Interviewer: The target is a DUF4251 domain-containing protein from Pedobacter: MKYHLLAIMTISIFFGCSNAAKEDQKNELGYFDLKSYFHKEAGRLKKNNPFVEKTVLINADAETKKVQIPDWATELAMFANADINRASWKGLFSIQKNEDEEVYISSNDKVPVKKVTVNKHLNQVSSIQIIVTNVNSLYSSTDTLSYFPDSLYLINKTQNIRLLPGKHYQVIGKILK

The starting minibinder has 65 residues: MKKKKKKKFMKEMKELFEEFGEPPNFTEEDLEDFLDSTDDDVDDLIENLKKILKEPKQLFRGIKD

Modelled complex:
Amino acid sequence: MKYHLLAIMTISIFFGCSNAAKEDQKNELGYFDLKSYFHKEAGRLKKNNPFVEKTVLINADAETKKVQIPDWATELAMFANADINRASWKGLFSIQKNEDEEVYISSNDKVPVKKVTVNKHLNQVSSIQIIVTNVNSLYSSTDTLSYFPDSLYLINKTQNIRLLPGKHYQVIGKILK
Amino acid sequence: MKKKKKKKFMKEMKELFEEFGEPPNFTEEDLEDFLDSTDDDVDDLIENLKKILKEPKQLFRGIKD
């Protein structure tokens, strides 16, 4: 009698419906969380404050400087903003996962994030590549983003605006020890 | 497209190109032809153009300003 009442109350408390329901809703899509990952990376890099050999290129005009990044959250914003865990994109990605790799691909015209590749080694991210394409009546752009923790971040942007010359932008951030 | 909207678009495009220093490789006739070829809202086109022209500046902070 006493154990049945305690077991029922314990089961009800342990049922933790709010936690399980919240986890189910948070994990409804269940995709790699780029937003949280790059938020954590920005915080880690802010604390470490490494020197970066930063190269920027516009078409053929390139410039390189050794700098410290004043705001890593802004520096990595394009990576964080490519978050694929949006309710409106449910079911619009083809997903392939194994021990070392997660690949997300969408061919849906309404999804600008076309591909996310997450490479892992010993359960830690070794690299992330992202392809983002935006098209409307005024412009088209393709962003190719690559991130290697503590080593390199790379941003390529090709941009074509109606009635203007095409532009190619590149940022290479070599993270120095 | 109404004459008032075309005049607004031309004015805003001129101001935008001067602000961003883009070399002109089009005429006012090219802009009019573009506007006649689309049903898009002029205010949305201008707003989107401002965003995509400003976005690369964020990438180059601390190097090319």

Where do they meet?

Designer: Along target strands bearing Val56, Tyr139, Tyr169 and Val171, and target loops bearing Ser137, Leu138, Leu163 and Leu164. All structures and outcomes here are computed, not measured.

Interviewer: The starting design is our first reference. What do Phe17Met, Asp40Pro, Leu59Ala and Arg61Lys do to it?

Designer: The variant ranks worse. It cannot be placed reliably, so any explanation is tentative, but alanine probably cannot fill the space binder Leu59 occupies against target Met78, Ile155 and Val171.

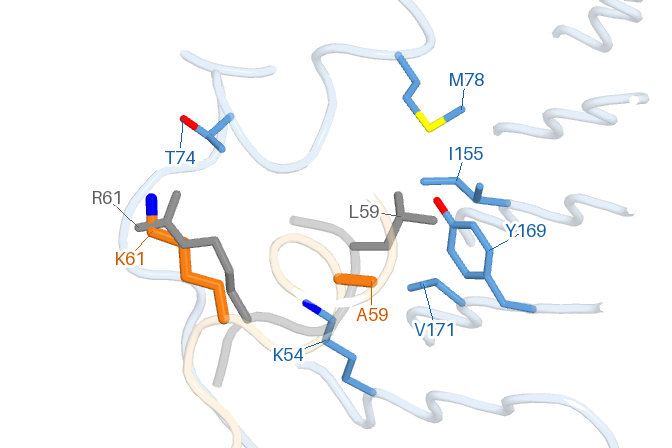
Leu59Ala and Arg61Lys near target Lys54, Met78 and Val171, with old side chains gray, new ones orange and target residues blue. Throughout, dashed lines are the polar contacts of just the one model drawn; some don't hold up in repeat predictions, and the text doesn't count them.

Interviewer: And Glu22Tyr, Phe26Tyr, Phe34Leu and Ile52Leu?

Designer: This step comes out ahead in the prediction and becomes the reference. Binder loop residue 22 trades a salt bridge with target Lys167 for packing against target Leu164, Pro165 and Lys167, a surface that plausibly suits a ring. The other positions keep their partners, with binder Leu52 adding packing against target Gln159. No change is isolated.

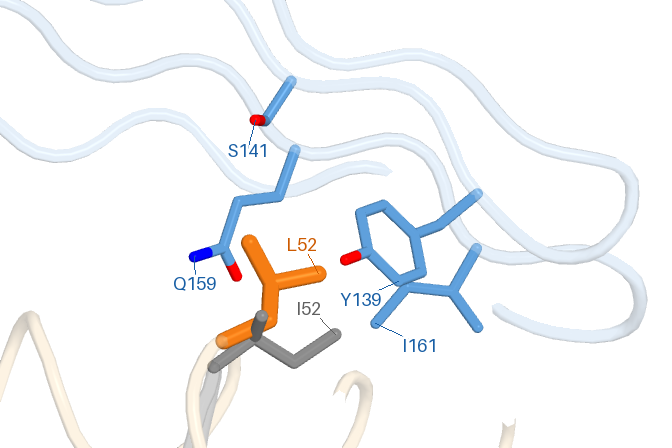
Ile52Leu beside target Tyr139, Gln159 and Ile161.

Interviewer: What about Phe17Leu, Leu34Ile, Asp40Ser and Ile63Arg?

Designer: The predicted effect is negative. Binder residue 40 loses its hydrogen bond to target Ser137. In the binder's tail, Arg63 gains a salt bridge with target Glu63 but leaves target Lys54 and Lys65. The charge pair apparently does not offset the losses.

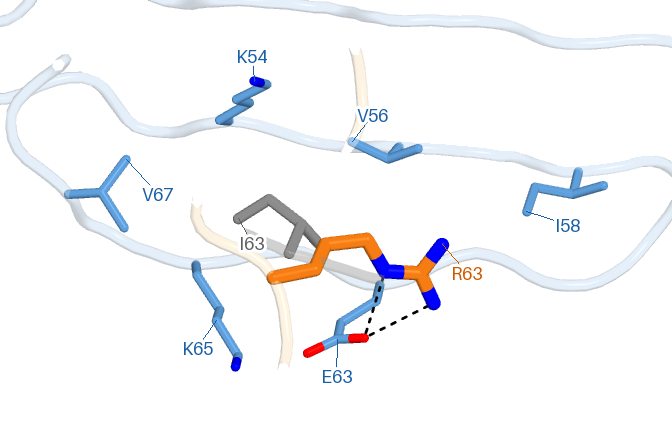
Ile63Arg among target Lys54, Val56, Glu63 and Lys65.

Interviewer: Tyr22Ile with Leu34Lys?

Designer: That ranks far worse, with no dependable placement. Possibly the ring is missed, or lysine brings an unwelcome charge where binder Leu34, in helix 2, meets target Leu138 and positively charged Arg162.

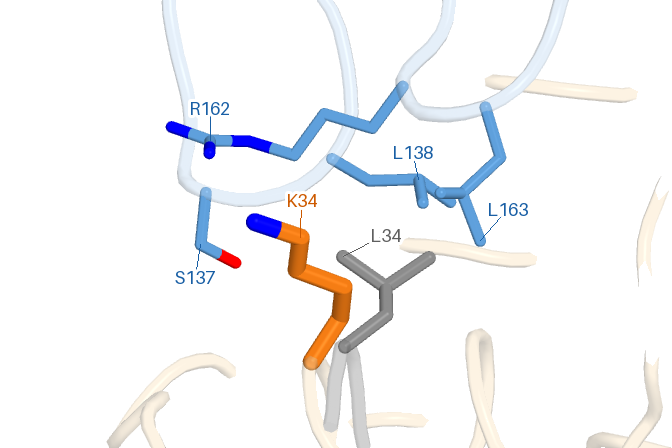
Leu34Lys near target Leu138, Arg162 and Leu163.

Interviewer: How do Gln58Ile and Leu59Met fare?

Designer: Together they are expected to help, and both are kept. In binder helix 3, Ile58 only grazes target Thr74, while Met59 retains leucine's partners and the backbone hydrogen bond to target Lys54. Binder Phe60 gains target Leu57, though binder Leu52 loses a backbone hydrogen bond. Flexible methionine may fit more comfortably, but the contacts leave the gain largely unexplained.

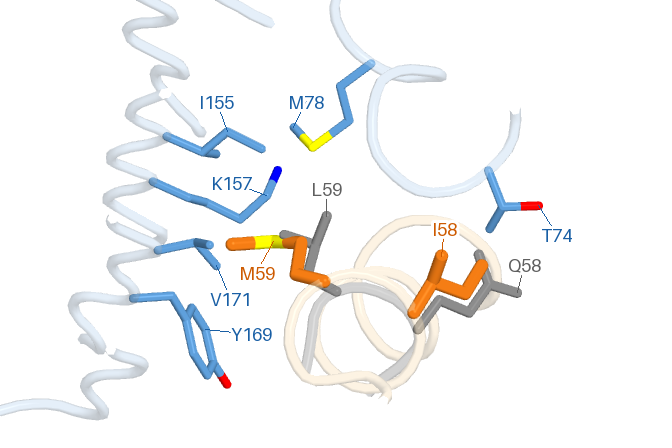
Gln58Ile and Leu59Met near target Thr74, Met78, Ile155 and Val171.

Interviewer: What happens with Phe20His and Asp40Glu?

Designer: The design ranks better and becomes the reference. Binder Glu40 keeps the hydrogen bond to target Ser137 and adds another to its backbone, perhaps through longer reach. Binder residue 20, in helix 1, has no persistent target contact either way, although it could contribute indirectly.

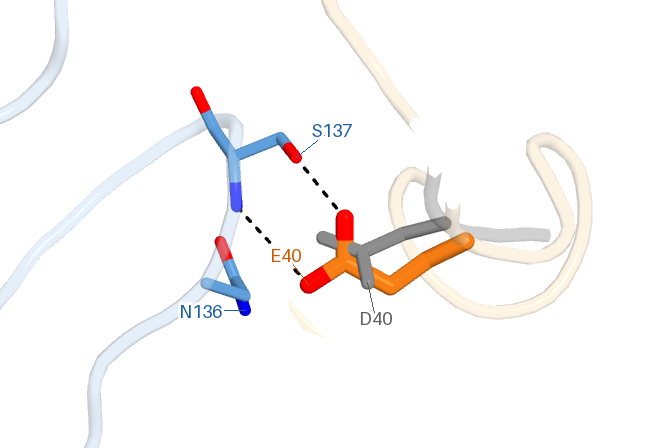
Asp40Glu beside target Asn136 and Ser137.

Interviewer: Asn48His and Leu49Val?

Designer: They come out far behind in the prediction. In binder helix 3, Leu49 spans target Leu138, Tyr139 and Ile161, whereas shorter valine reaches only Leu138. Binder residue 48 also shifts from target Tyr139 to Leu138. This suggests a poorly filled hydrophobic patch.

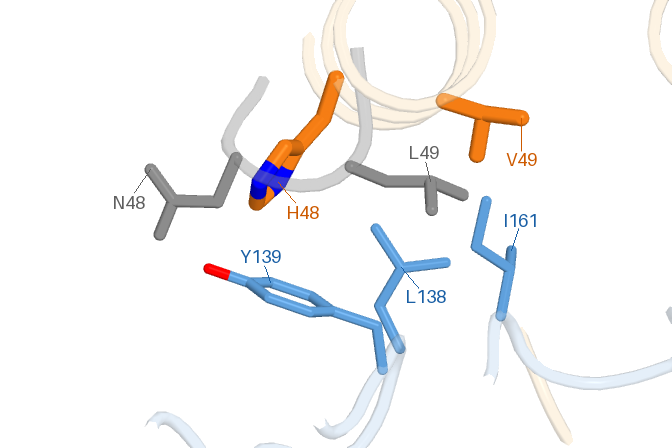
Asn48His and Leu49Val near target Leu138, Tyr139 and Ile161.

Interviewer: And Tyr22Thr with Asn48Trp?

Designer: The predicted effect is strongly negative. Binder Thr22 keeps target Leu164 but loses Pro165 and Lys167, while binder Trp48 meets target Tyr139 as asparagine does. The lost ring is a plausible cause, though tryptophan's bulk may also matter.

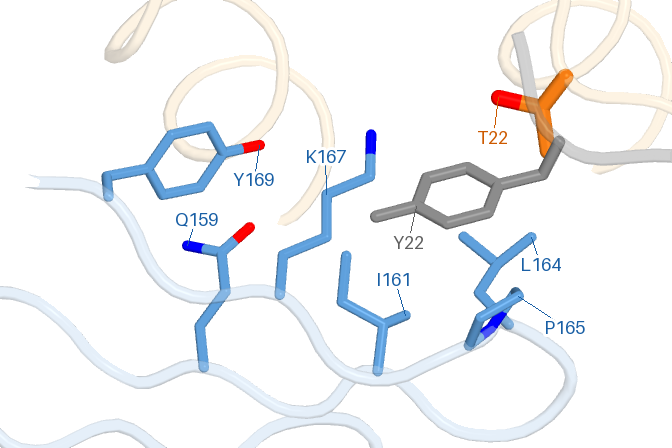
Tyr22Thr near target Leu164, Pro165 and Lys167.

Interviewer: What of Asn48Val and Leu49Glu?

Designer: That pair ranks far worse, and its position on the target is uncertain. Glutamate would put a charge into the hydrophobic patch that binder Leu49 covers, which is generally costly.

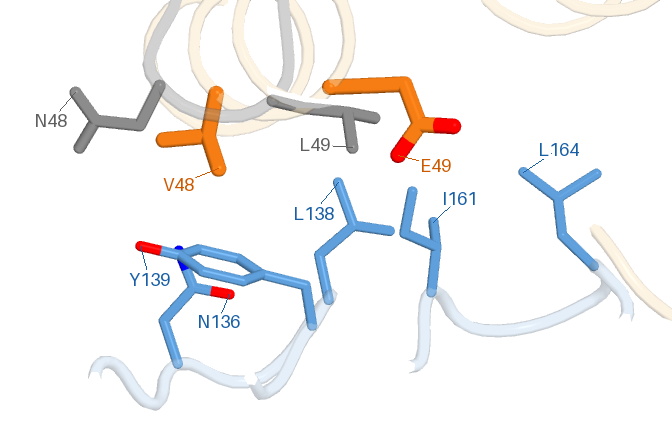
Asn48Val and Leu49Glu beside target Leu138, Tyr139 and Ile161.

Interviewer: Next come Tyr22Glu, Glu40Asp, Leu49Ala and Arg61Ser.

Designer: These are expected to hurt greatly. Binder Glu22 recovers the salt bridge with target Lys167 but leaves target Leu164. Binder Asp40 misses the backbone of target Ser137, and binder Ala49 scarcely reaches its patch. Binder Ser61 keeps its backbone bond to target Lys54 but loses arginine's other contacts, including a salt bridge with target Glu75. Any of these could contribute.

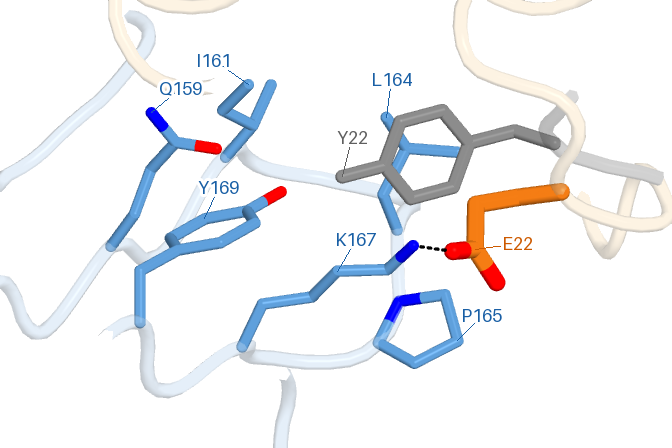
Tyr22Glu beside target Leu164, Pro165 and Lys167.

Interviewer: And just Tyr22Leu with Leu49Ala?

Designer: This step also ranks far worse. Binder Leu22 holds only target Leu164, and binder Ala49 merely brushes target Leu138. Both are nonpolar, which suggests that size and shape matter as well as hydrophobicity.

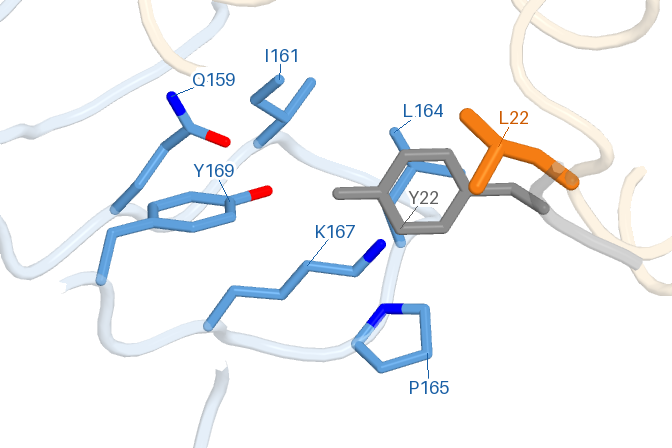
Tyr22Leu near target Leu164, Pro165 and Tyr169.

Interviewer: How about Glu40Asp, Pro56Ala, Arg61Asn and Ile63Ser?

Designer: They come out behind in the prediction. Binder Ala56 still meets target Tyr169, but binder Asp40 again misses the backbone of target Ser137. Binder Asn61 and Ser63 both disengage, the latter from target Lys54, Val56, Glu63 and Lys65. Short polar side chains may anchor the tail poorly.

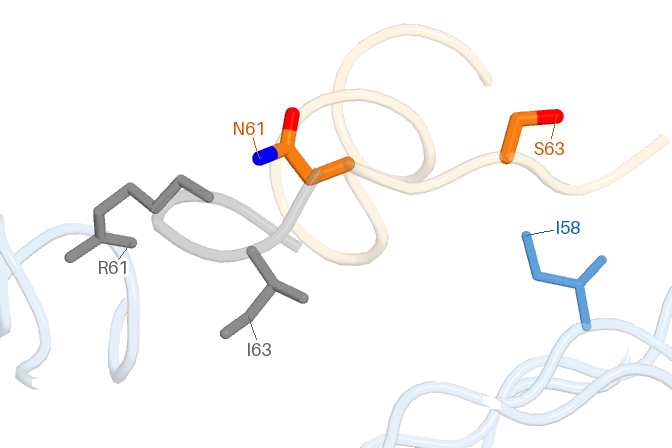
Arg61Asn and Ile63Ser with target Ile58, the old binder overlaid on the new pose.

Interviewer: Met13Arg and Pro56Lys?

Designer: Their predicted effect is large and negative. Binder residue 13, in helix 1, loses target Leu138, a leucine that presumably suits methionine better than charged arginine. Binder Lys56 stays against target Tyr169, but binder Leu49 loses target Tyr139 and Ile161, so the disturbance seems to spread.

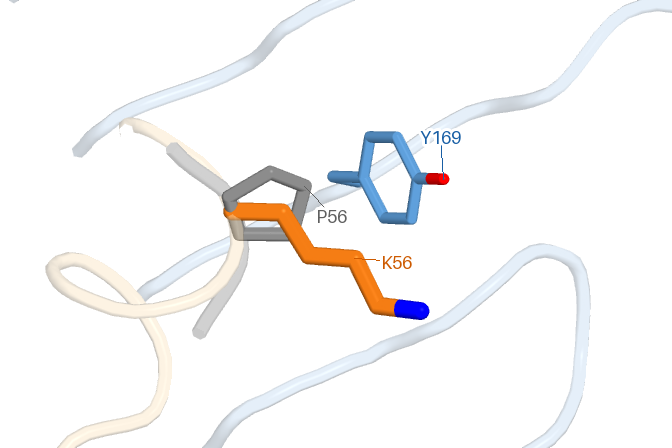
Pro56Lys beside target Tyr169.

Interviewer: What do Thr38Leu and Lys51His do?

Designer: The pair ranks better, giving a new reference. Binder loop residue 38 exchanges a hydrogen bond to target Ser137 for packing against Ser137 and Leu138, while binder Asp39 gains a backbone hydrogen bond to that serine. The loop thus seems to add hydrophobic cover while still satisfying the serine. Binder residue 51 has no lasting target contact before or after.

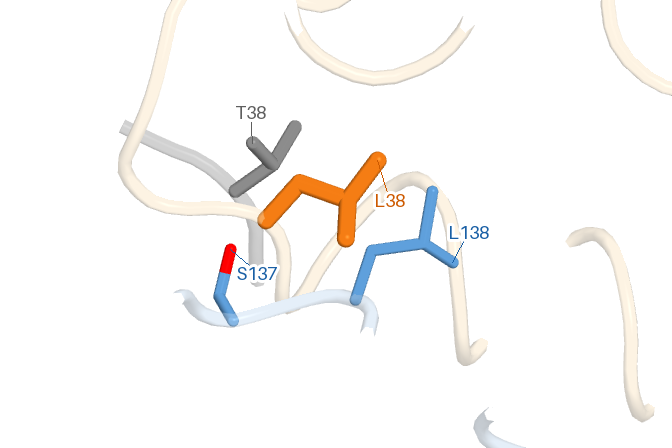
Thr38Leu beside target Ser137 and Leu138.

Interviewer: And Asp30Glu, Leu38Phe, Leu49Phe and Leu53Phe?

Designer: They come out far behind in the prediction. Binder Glu30 keeps target Leu163, binder Phe38 adds target Tyr3 and Leu5, and binder Phe53 adds target Leu164. However, binder Phe49 loses target Tyr139, and binder Met13, Phe17 and Tyr26 lose hydrophobic contacts. The bulky rings may push the binder out of position.

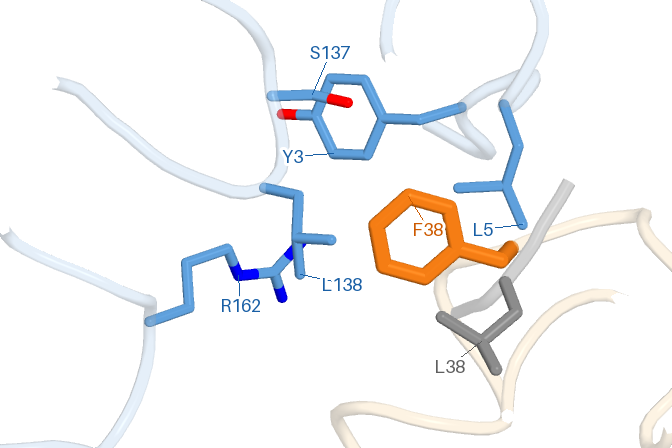
Leu38Phe near target Tyr3, Leu5, Ser137 and Leu138, the old binder overlaid on the new pose.

Interviewer: What about Asn25Lys with Asn48His?

Designer: It ranks about level, so the reference stays. Binder loop residue 25 remains free of steady contact, and binder His48 meets target Tyr139 as asparagine does. Since histidine is tolerated here, Leu49Val is the likelier culprit in their earlier pairing.

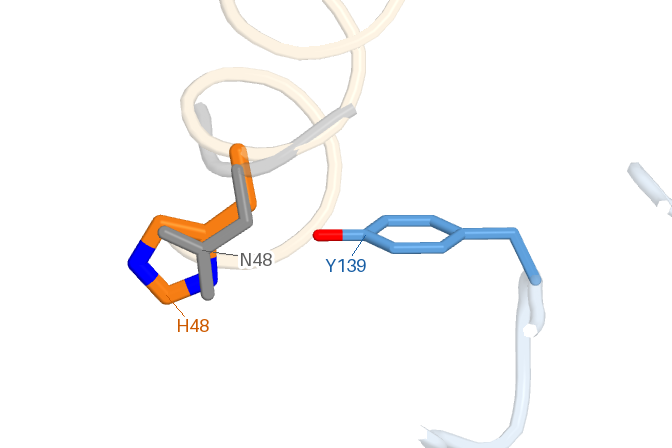
Asn48His beside target Tyr139.

Interviewer: Which design is best overall?

Designer: The one carrying Phe20His, Glu22Tyr, Phe26Tyr, Phe34Leu, Thr38Leu, Asp40Glu, Lys51His, Ile52Leu, Gln58Ile and Leu59Met. It ranks far better than the start, with a confidently predicted interface.

Its sequence is: MKKKKKKKFMKEMKELFEEHGYPPNYTEEDLEDLLDSLDEDVDDLIENLKHLLKEPKIMFRGIKD

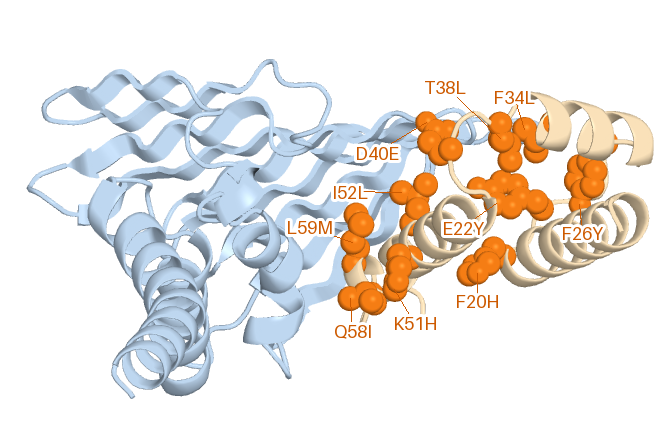
The final complex, with the target pale blue, the binder pale orange and side chains differing from the start as orange spheres.

Interviewer: So what does this target want from a binder?

Designer: The predictions favor closely fitted hydrophobic cover over target Leu138, Tyr139, Ile161, Leu163 and Leu164, supplied by binder Met13, Phe17, Tyr26 and leucines at 34, 38, 49, 52 and 53. They also favor binder Tyr22 lying across target Leu164, Pro165 and Lys167, and binder Glu40 hydrogen bonding to target Ser137. Binder Met59, Phe60 and Ile63 give the target's strands sizeable nonpolar partners.

Because the changes come in groups, individual preferences remain inferences. Still, every step replacing binder Leu49 or Tyr22 ranks far worse. On the binder, the predictions argue against charges at 13, 34 or 49, short polar residues at 61 and 63, and crowding 38, 49 and 53 with phenylalanines.